# Reading a nanobody interface, swap by swap

The target is a carrier domain-containing protein from Hymenobacter, possibly just one domain of it, and the binder is a nanobody.

Target sequence: MLPIQQQVYSYLPIRSTFTTKLASSSRFSEDLGMDQTDFFELVIRLENLYHVRIPDIELEQVRTADQLISCLNDQVVGQRWGCSLLMA

Starting design: QVQLVESGGGLVQAGGSLRLSCAASGSSFTILVIGWYRQAPGKQRDFLAVINIHGDIDYADSVKGRFTISRDNAKNTAYLQMNSLKVEDTAVYYCAALVWSDGVGFYWGQGTQVTVSS

Numbering is sequential along each chain rather than by an antibody scheme. Every structure and outcome here is computed, with no measured binding behind it.

The starting design sits against a target helix running through Gln5 to Tyr11 and the loop that follows. The binder's Leu32 in CDR1 and Leu98, Trp100 and Val104 in CDR3 gather around the target's Tyr9. In CDR2, Asn52 and His54 make hydrogen bonds to the helix, while Asp56 and Asp58 pair with the target's Arg45 and Arg15. Each trial alters the parent sequence, meaning the best design so far.

## Trial 1

Q: Could swapping Val104 to Ala give the binder a tighter hold on the target?

A: No, a looser hold is predicted. Valine touches the target's Tyr9 and Ala23, whereas alanine reaches only Tyr9. The lost nonpolar contact probably costs the binder in this setting, and valine stays.

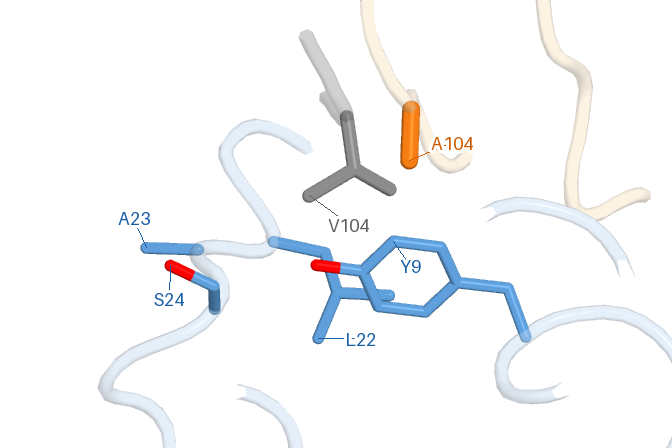
Val104 to Ala near the target's Tyr9 and Ala23, with the old side chain gray, the new one orange and target residues blue. Only one of the repeated predictions is pictured each time, with dashes for its possible hydrogen bonds; the description keeps to bonds found in a majority of the models.

## Trial 2

Q: How would Leu32 to Asp, Val104 to Leu and Phe106 to Gln change the binder's engagement with the target?

A: They greatly weaken predicted engagement, and the variant cannot be placed reliably. In the parent sequence, Leu32 lies against the target's helix, Val104 meets Tyr9 and Phe106 meets Phe18. Making nonpolar contacts polar may be the trouble, but no swap can be singled out.

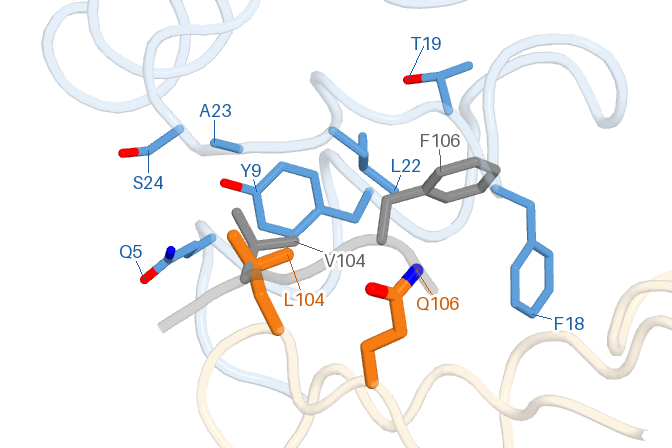
Val104 to Leu and Phe106 to Gln near the target's Tyr9, Phe18 and Leu22.

## Trial 3

Q: Would one anticipate the Leu98 to Ile variant to bind less well than the parent sequence?

A: No, better binding is predicted. Leucine rests on the target's Tyr9, while isoleucine settles among the loop's Leu12, Ile14, Phe18 and Leu22. The binder's Phe106 also gains Leu22. Isoleucine branches closer to the backbone, a shape that seems to suit this hydrophobic cluster. Ile98 is carried forward.

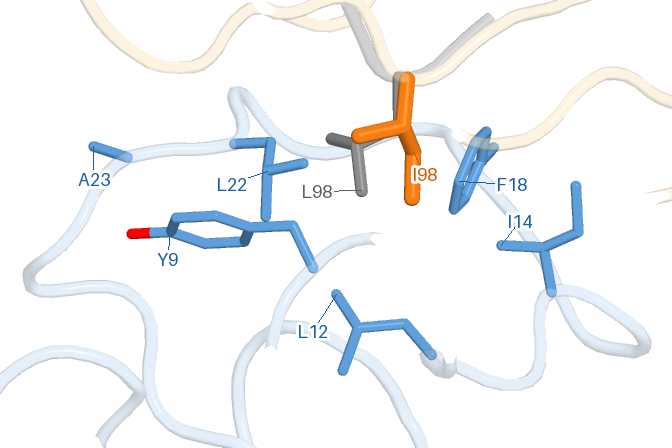
Leu98 to Ile among the target's Leu12, Ile14, Phe18 and Leu22.

## Trial 4

Q: Does Ile98 to Pro sacrifice binding strength?

A: Yes, a great deal of predicted strength. Of the target's cluster, proline keeps only Leu22. The binder shifts, finding Phe18 through other residues, but its Val33 leaves the target and its Tyr37 loses a hydrogen bond to the Ile14 backbone. Proline's ring probably lacks the reach and may distort CDR3.

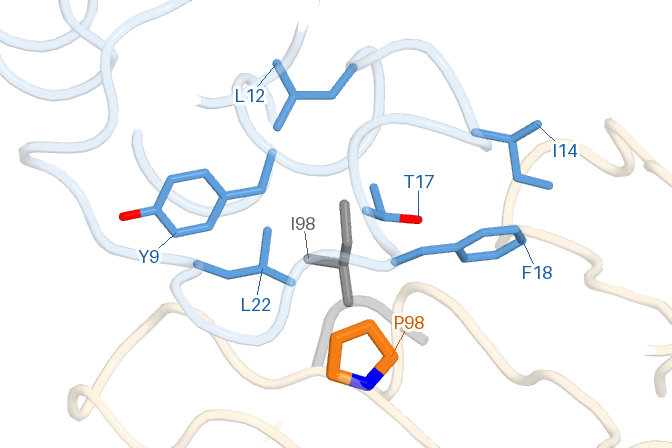
Ile98 to Pro near the target's Ile14, Phe18 and Leu22.

## Trial 5

Q: Could Leu32 to Arg, Ile98 to Leu and Phe106 to Trp together tighten the hold?

A: No, the predicted hold is far looser, with no dependable placement. The swaps put a charge where Leu32 meets the target's helix and reshape both side chains that share the target's Phe18 and Leu22. Any of them could be responsible.

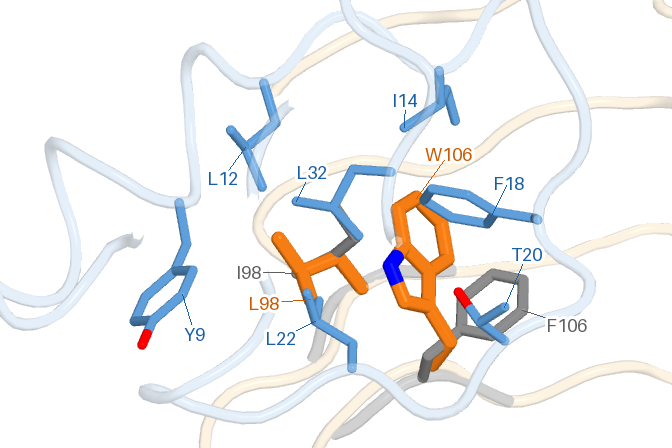
Phe106 to Trp and Ile98 to Leu, laid onto the parent's pose near the target's Phe18 and Leu22.

## Trial 6

Q: How would Ile98 to Phe, Val104 to Met and Gly105 to Val change engagement?

A: They sharply weaken it in the prediction. Phe98 keeps the target's Phe18 and Leu22 but misses Leu12 and Ile14. Met104 keeps Tyr9 but loses Leu22 and Ala23, and Val105 makes no lasting contact where glycine grazed Leu22. Added bulk evidently does not guarantee a closer fit, though the blame cannot be divided.

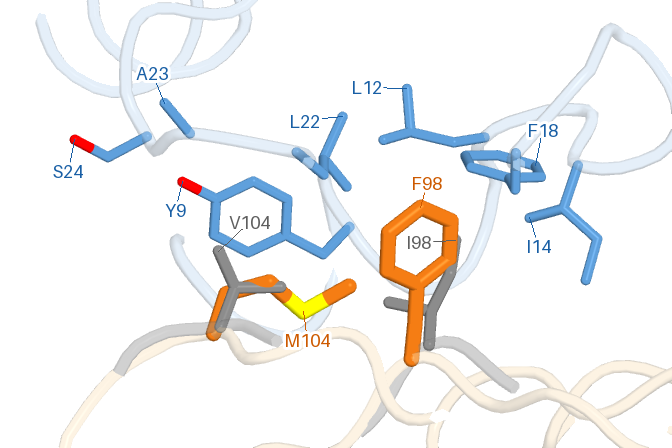
Ile98 to Phe and Val104 to Met near the target's Tyr9, Ile14 and Leu22.

## Trial 7

Q: Would one anticipate weaker binding with His54 to Asn, Val99 to Ile and Val104 to Ala?

A: No, better binding is predicted. Histidine hydrogen-bonds to the target's Gln7 and Ser10, and asparagine to Gln7 and Tyr11. The binder's Asp56 trades its Arg45 salt bridge for a hydrogen bond to Tyr11. Ala104 gives up the target's Ala23 but gains a backbone-to-backbone hydrogen bond with Leu22, and position 99 has no steady contact either way.

Alanine alone fared worse in trial 1, so its surroundings may matter, or the other swaps may outweigh it. All three are carried forward, with the credit unassigned.

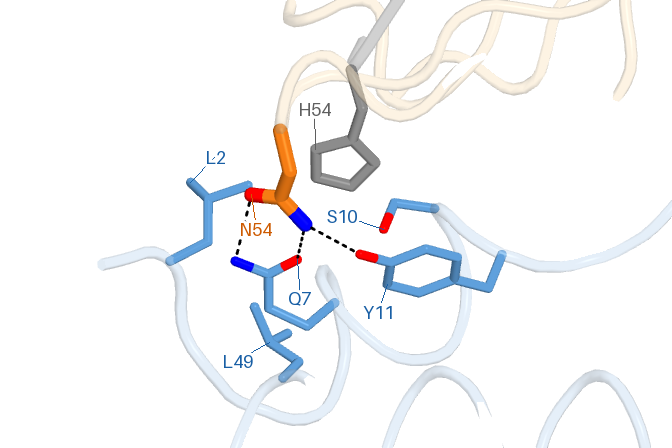
His54 to Asn beside the target's Gln7, Ser10 and Tyr11.

## Trial 8

Q: Does Ala96 to Tyr sacrifice binding strength?

A: Yes, predicted strength falls steeply. Both side chains at this CDR3 position touch the target's Ile14, but with tyrosine the binder's Trp108 loses Ile14 and its Ile98 loses Leu22. The ring probably crowds a space suited to a methyl group.

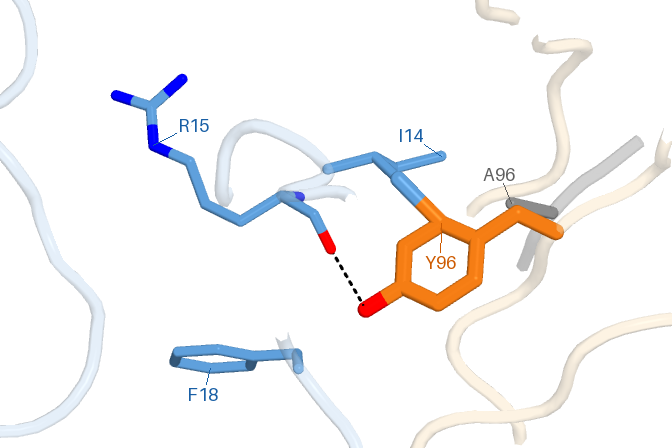
Ala96 to Tyr near the target's Ile14, Arg15 and Phe18.

## Trial 9

Q: Could Ile98 to Leu give a tighter hold?

A: No, a looser one is predicted. Leucine touches the target's Tyr9 and Leu22 but lets go of Leu12 and Ile14. This mirrors trial 3 and suggests that shape matters even between side chains of equal size.

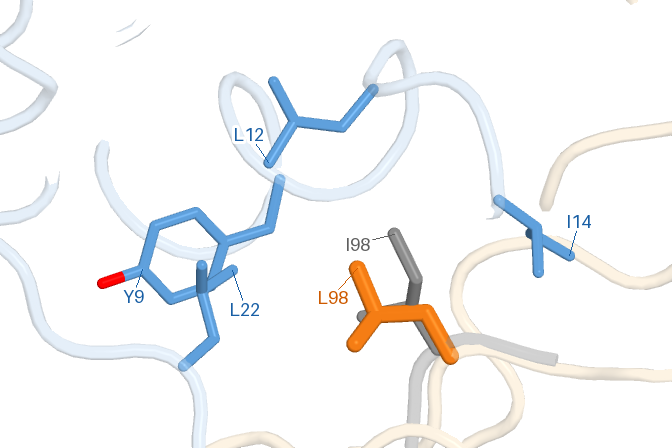
Ile98 to Leu near the target's Tyr9, Leu12, Ile14 and Leu22.

## Trial 10

Q: How would Asn52 to Lys, Ile98 to Thr and Phe106 to Gln change engagement?

A: Modelled engagement weakens greatly. Lys52 loses asparagine's hydrogen bond to the target's Ser10 backbone and brings positive charge near Arg45. Thr98, branched like isoleucine but smaller and polar, only brushes the cluster. Gln106 keeps the target's Ile14 and Leu22 and adds a hydrogen bond to the Pro13 backbone. Repulsion and poorer packing plausibly outweigh that gain.

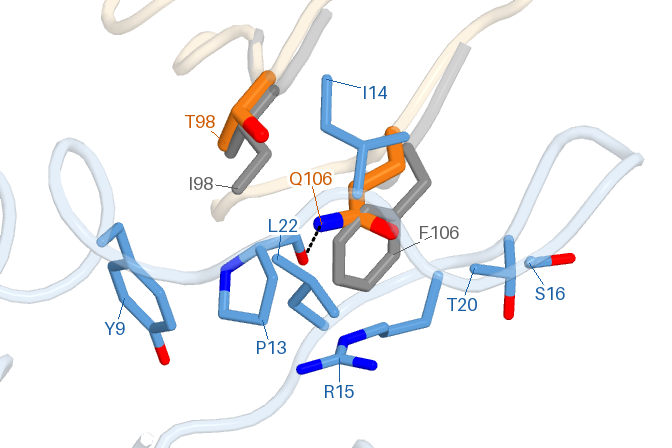
Phe106 to Gln and Ile98 to Thr near the target's Pro13, Ile14 and Leu22.

## Trial 11

Q: Would one anticipate the Leu32 to Tyr variant to bind less well?

A: Yes, much weaker binding is predicted, and no trustworthy arrangement emerges. The binder's leucine nestles against Gln6, Tyr9 and Ser10 on the target's helix. A rigid ring may not fit there, although there are no new contacts to confirm it.

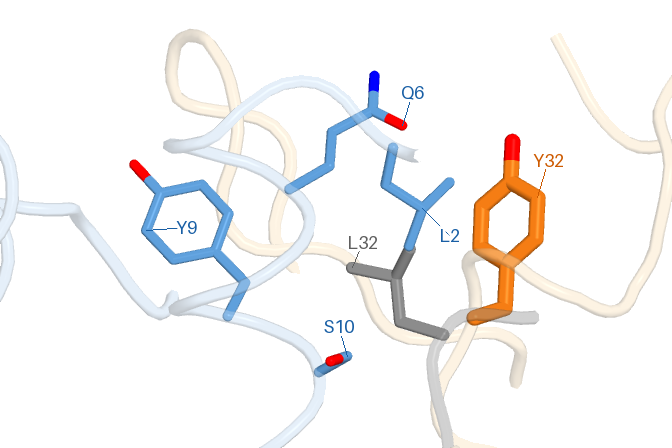
Leu32 to Tyr near the target's Gln6, Tyr9 and Ser10.

## Trial 12

Q: Does Trp100 to Thr sacrifice binding strength?

A: Yes, heavily, by the prediction. Tryptophan spreads over the target's Gln5, Gln6 and Tyr9. Threonine meets only Gln6, albeit with a hydrogen bond, and the binder sits differently. The broad ring probably helps anchor it on the helix.

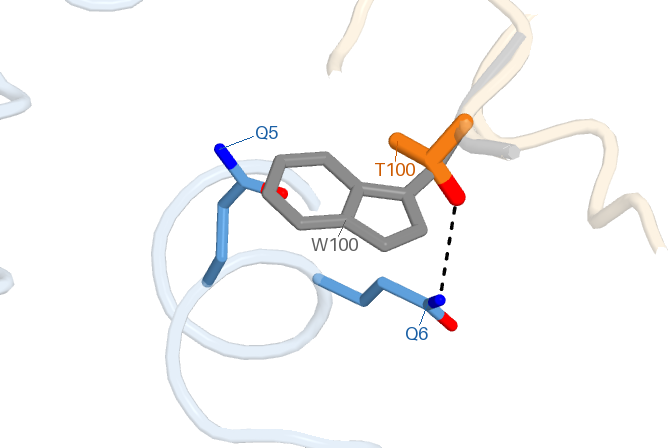
Trp100 to Thr near the target's Gln5 and Gln6, with the old binder laid onto the new pose.

## Trial 13

Q: Could Leu32 to Phe tighten the hold?

A: No, the predicted hold is far looser, and the binder's position is uncertain. Phenylalanine lacks tyrosine's hydroxyl yet also fares badly, which suggests that the ring itself is a poor match for leucine's place on the target's helix.

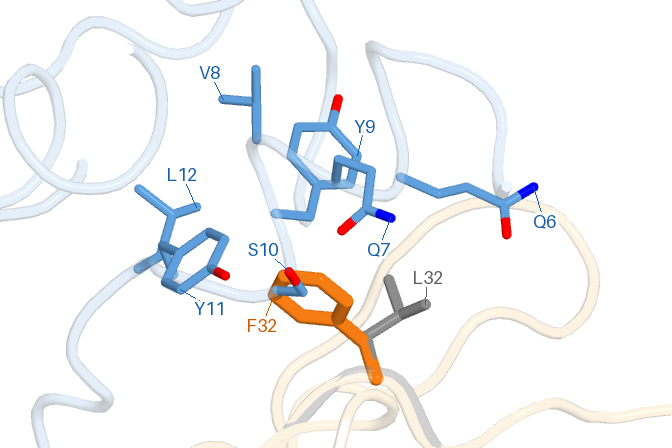
Leu32 to Phe, laid onto the parent's pose near the target's Gln6, Tyr9 and Ser10.

## Trial 14

Q: How would Asn54 to Pro change engagement?

A: It greatly weakens predicted engagement. Proline touches the target's Tyr11 but cannot reproduce asparagine's hydrogen bonds to Gln7 and Tyr11. The binder's Asp56 also loses Tyr11, and its Asp58 switches from Arg45 to Arg15. The polar network in CDR2 seems to need a hydrogen-bonding side chain here.

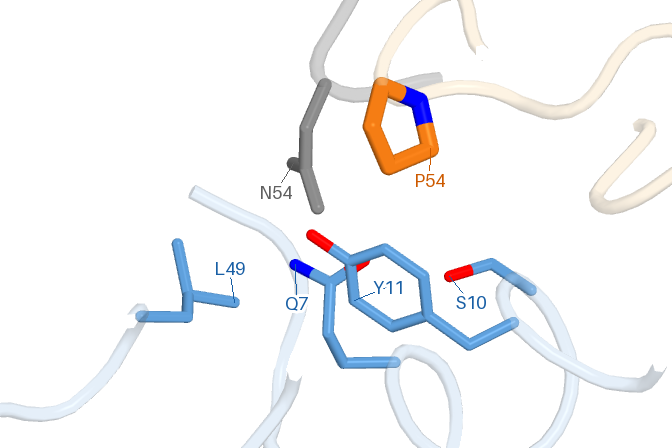
Asn54 to Pro beside the target's Gln7 and Tyr11.

## Trial 15

Q: Would one anticipate the Ala104 to Phe variant to bind less well?

A: Yes, far weaker binding is expected. Phenylalanine keeps alanine's contacts and adds the target's Gln5 and Gln6, but the binder's Trp100 loses Gln5 and Tyr9. The rings appear to compete for one patch, so the gain comes at a neighbor's expense.

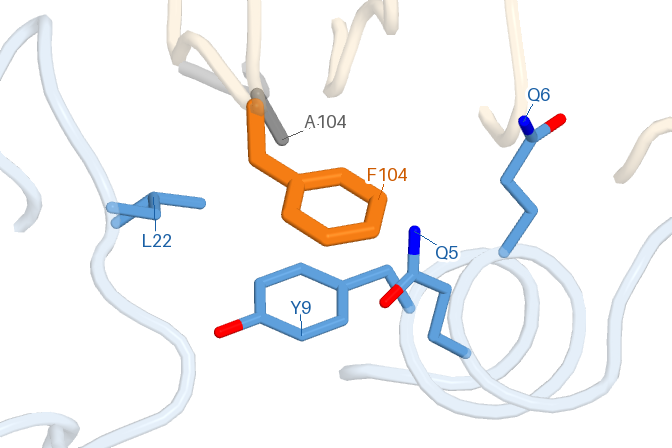
Ala104 to Phe near the target's Gln5, Gln6, Tyr9 and Leu22.

## Trial 16

Q: Does Asn54 to Lys sacrifice binding strength?

A: Yes, the predicted loss is large. Lysine still hydrogen-bonds to the target's Gln7 but merely leans on Tyr11, and the binder's Asp56 leaves Tyr11 for Arg45. Losing the Tyr11 bonds may contribute, but His54 made similar contacts, so they do not fully explain the drop.

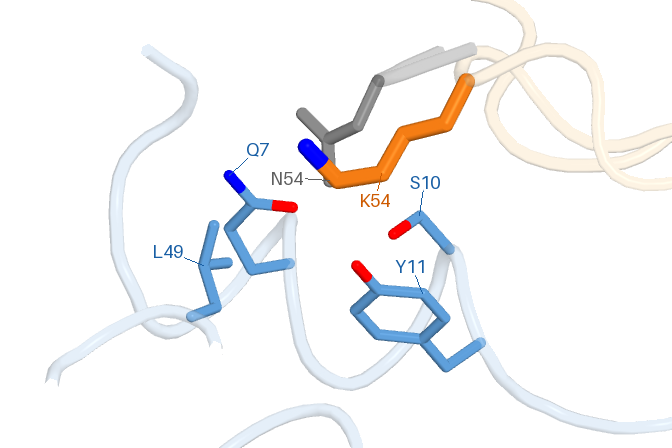
Asn54 to Lys beside the target's Gln7, Ser10 and Tyr11.

## Trial 17

Q: Could Ala97 to Ile, Ile98 to Pro and Phe106 to Asp give a tighter hold?

A: No, a far looser hold is predicted, with no reliable pose. The original residues all meet the target's Ile14, Ala97 only faintly. Proline has already fared badly alone, and aspartate would put charge against a hydrophobic surface, but their separate effects here are unknown.

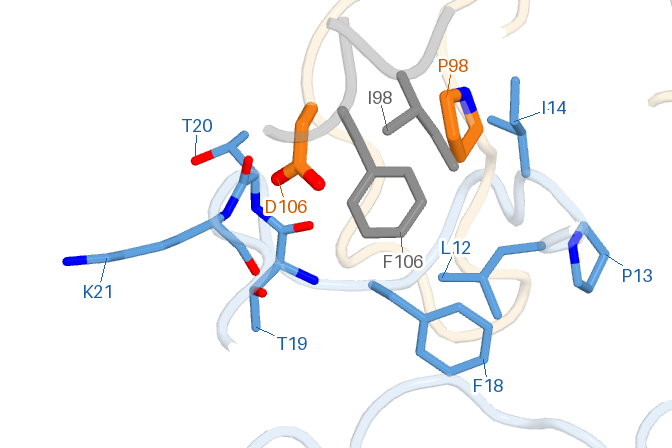
Phe106 to Asp and Ile98 to Pro, laid onto the parent's pose near the target's Ile14 and Phe18.

## Trial 18

Q: How would Gly105 to Phe change engagement?

A: It strengthens predicted engagement. Glycine only skims the target's Thr20 and Leu22, whereas phenylalanine lies against Thr20 and Lys21. The binder's Phe106 gains Phe18 and its Tyr107 gains Thr20, while some contacts elsewhere fade, including that of its Leu32 with Tyr9. The ring probably covers loop surface that glycine left open. Phe105 is kept.

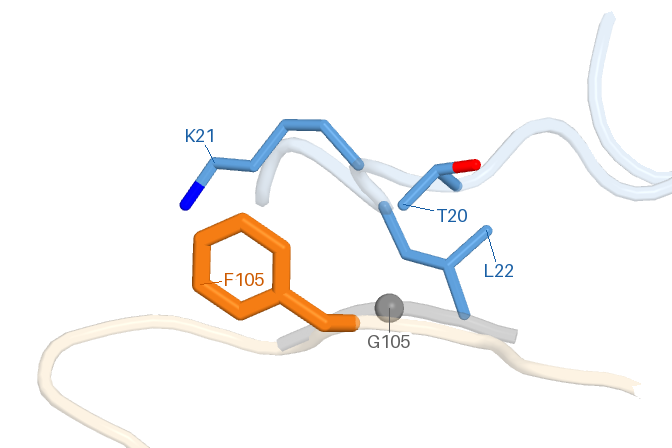
Gly105 to Phe beside the target's Thr20, Lys21 and Leu22.

## What this target wants

The best design combines His54 to Asn, Leu98 to Ile, Val99 to Ile, Val104 to Ala and Gly105 to Phe. It is predicted to bind far better than the start, with a confidently modelled interface.

Final design: QVQLVESGGGLVQAGGSLRLSCAASGSSFTILVIGWYRQAPGKQRDFLAVININGDIDYADSVKGRFTISRDNAKNTAYLQMNSLKVEDTAVYYCAAIIWSDGAFFYWGQGTQVTVSS

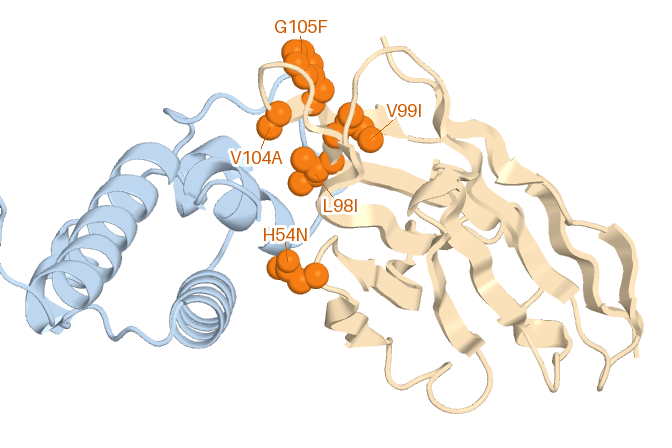
The final complex, with the target pale blue, the binder pale orange and side chains that differ from the start as orange spheres.

Against the target's helix, the predictions favor the binder's aliphatic Leu32 and broad Trp100, with compact, polar Asn52, Asn54 and Asp56 hydrogen-bonding to Gln7, Ser10 and Tyr11. The binder's Asp58 complements Arg45.

Against the target's loop, they favor Ile98 reaching Leu12, Ile14 and Leu22, flanked by Phe106, with Phe105 covering Thr20 and Lys21. Small side chains at binder positions 96 and 104 seem to leave room for their neighbors, and the backbones of 104 and 106 pair with the target's Leu22 and Thr20.

The predictions disfavor aromatic rings at binder positions 32, 96 and 104, proline at 54 or 98, lysine at 54 and shrinking Trp100. Polar or charged replacements at 32, 98 and 106, and lysine at 52, also look unpromising, although these appear only in combination with other swaps.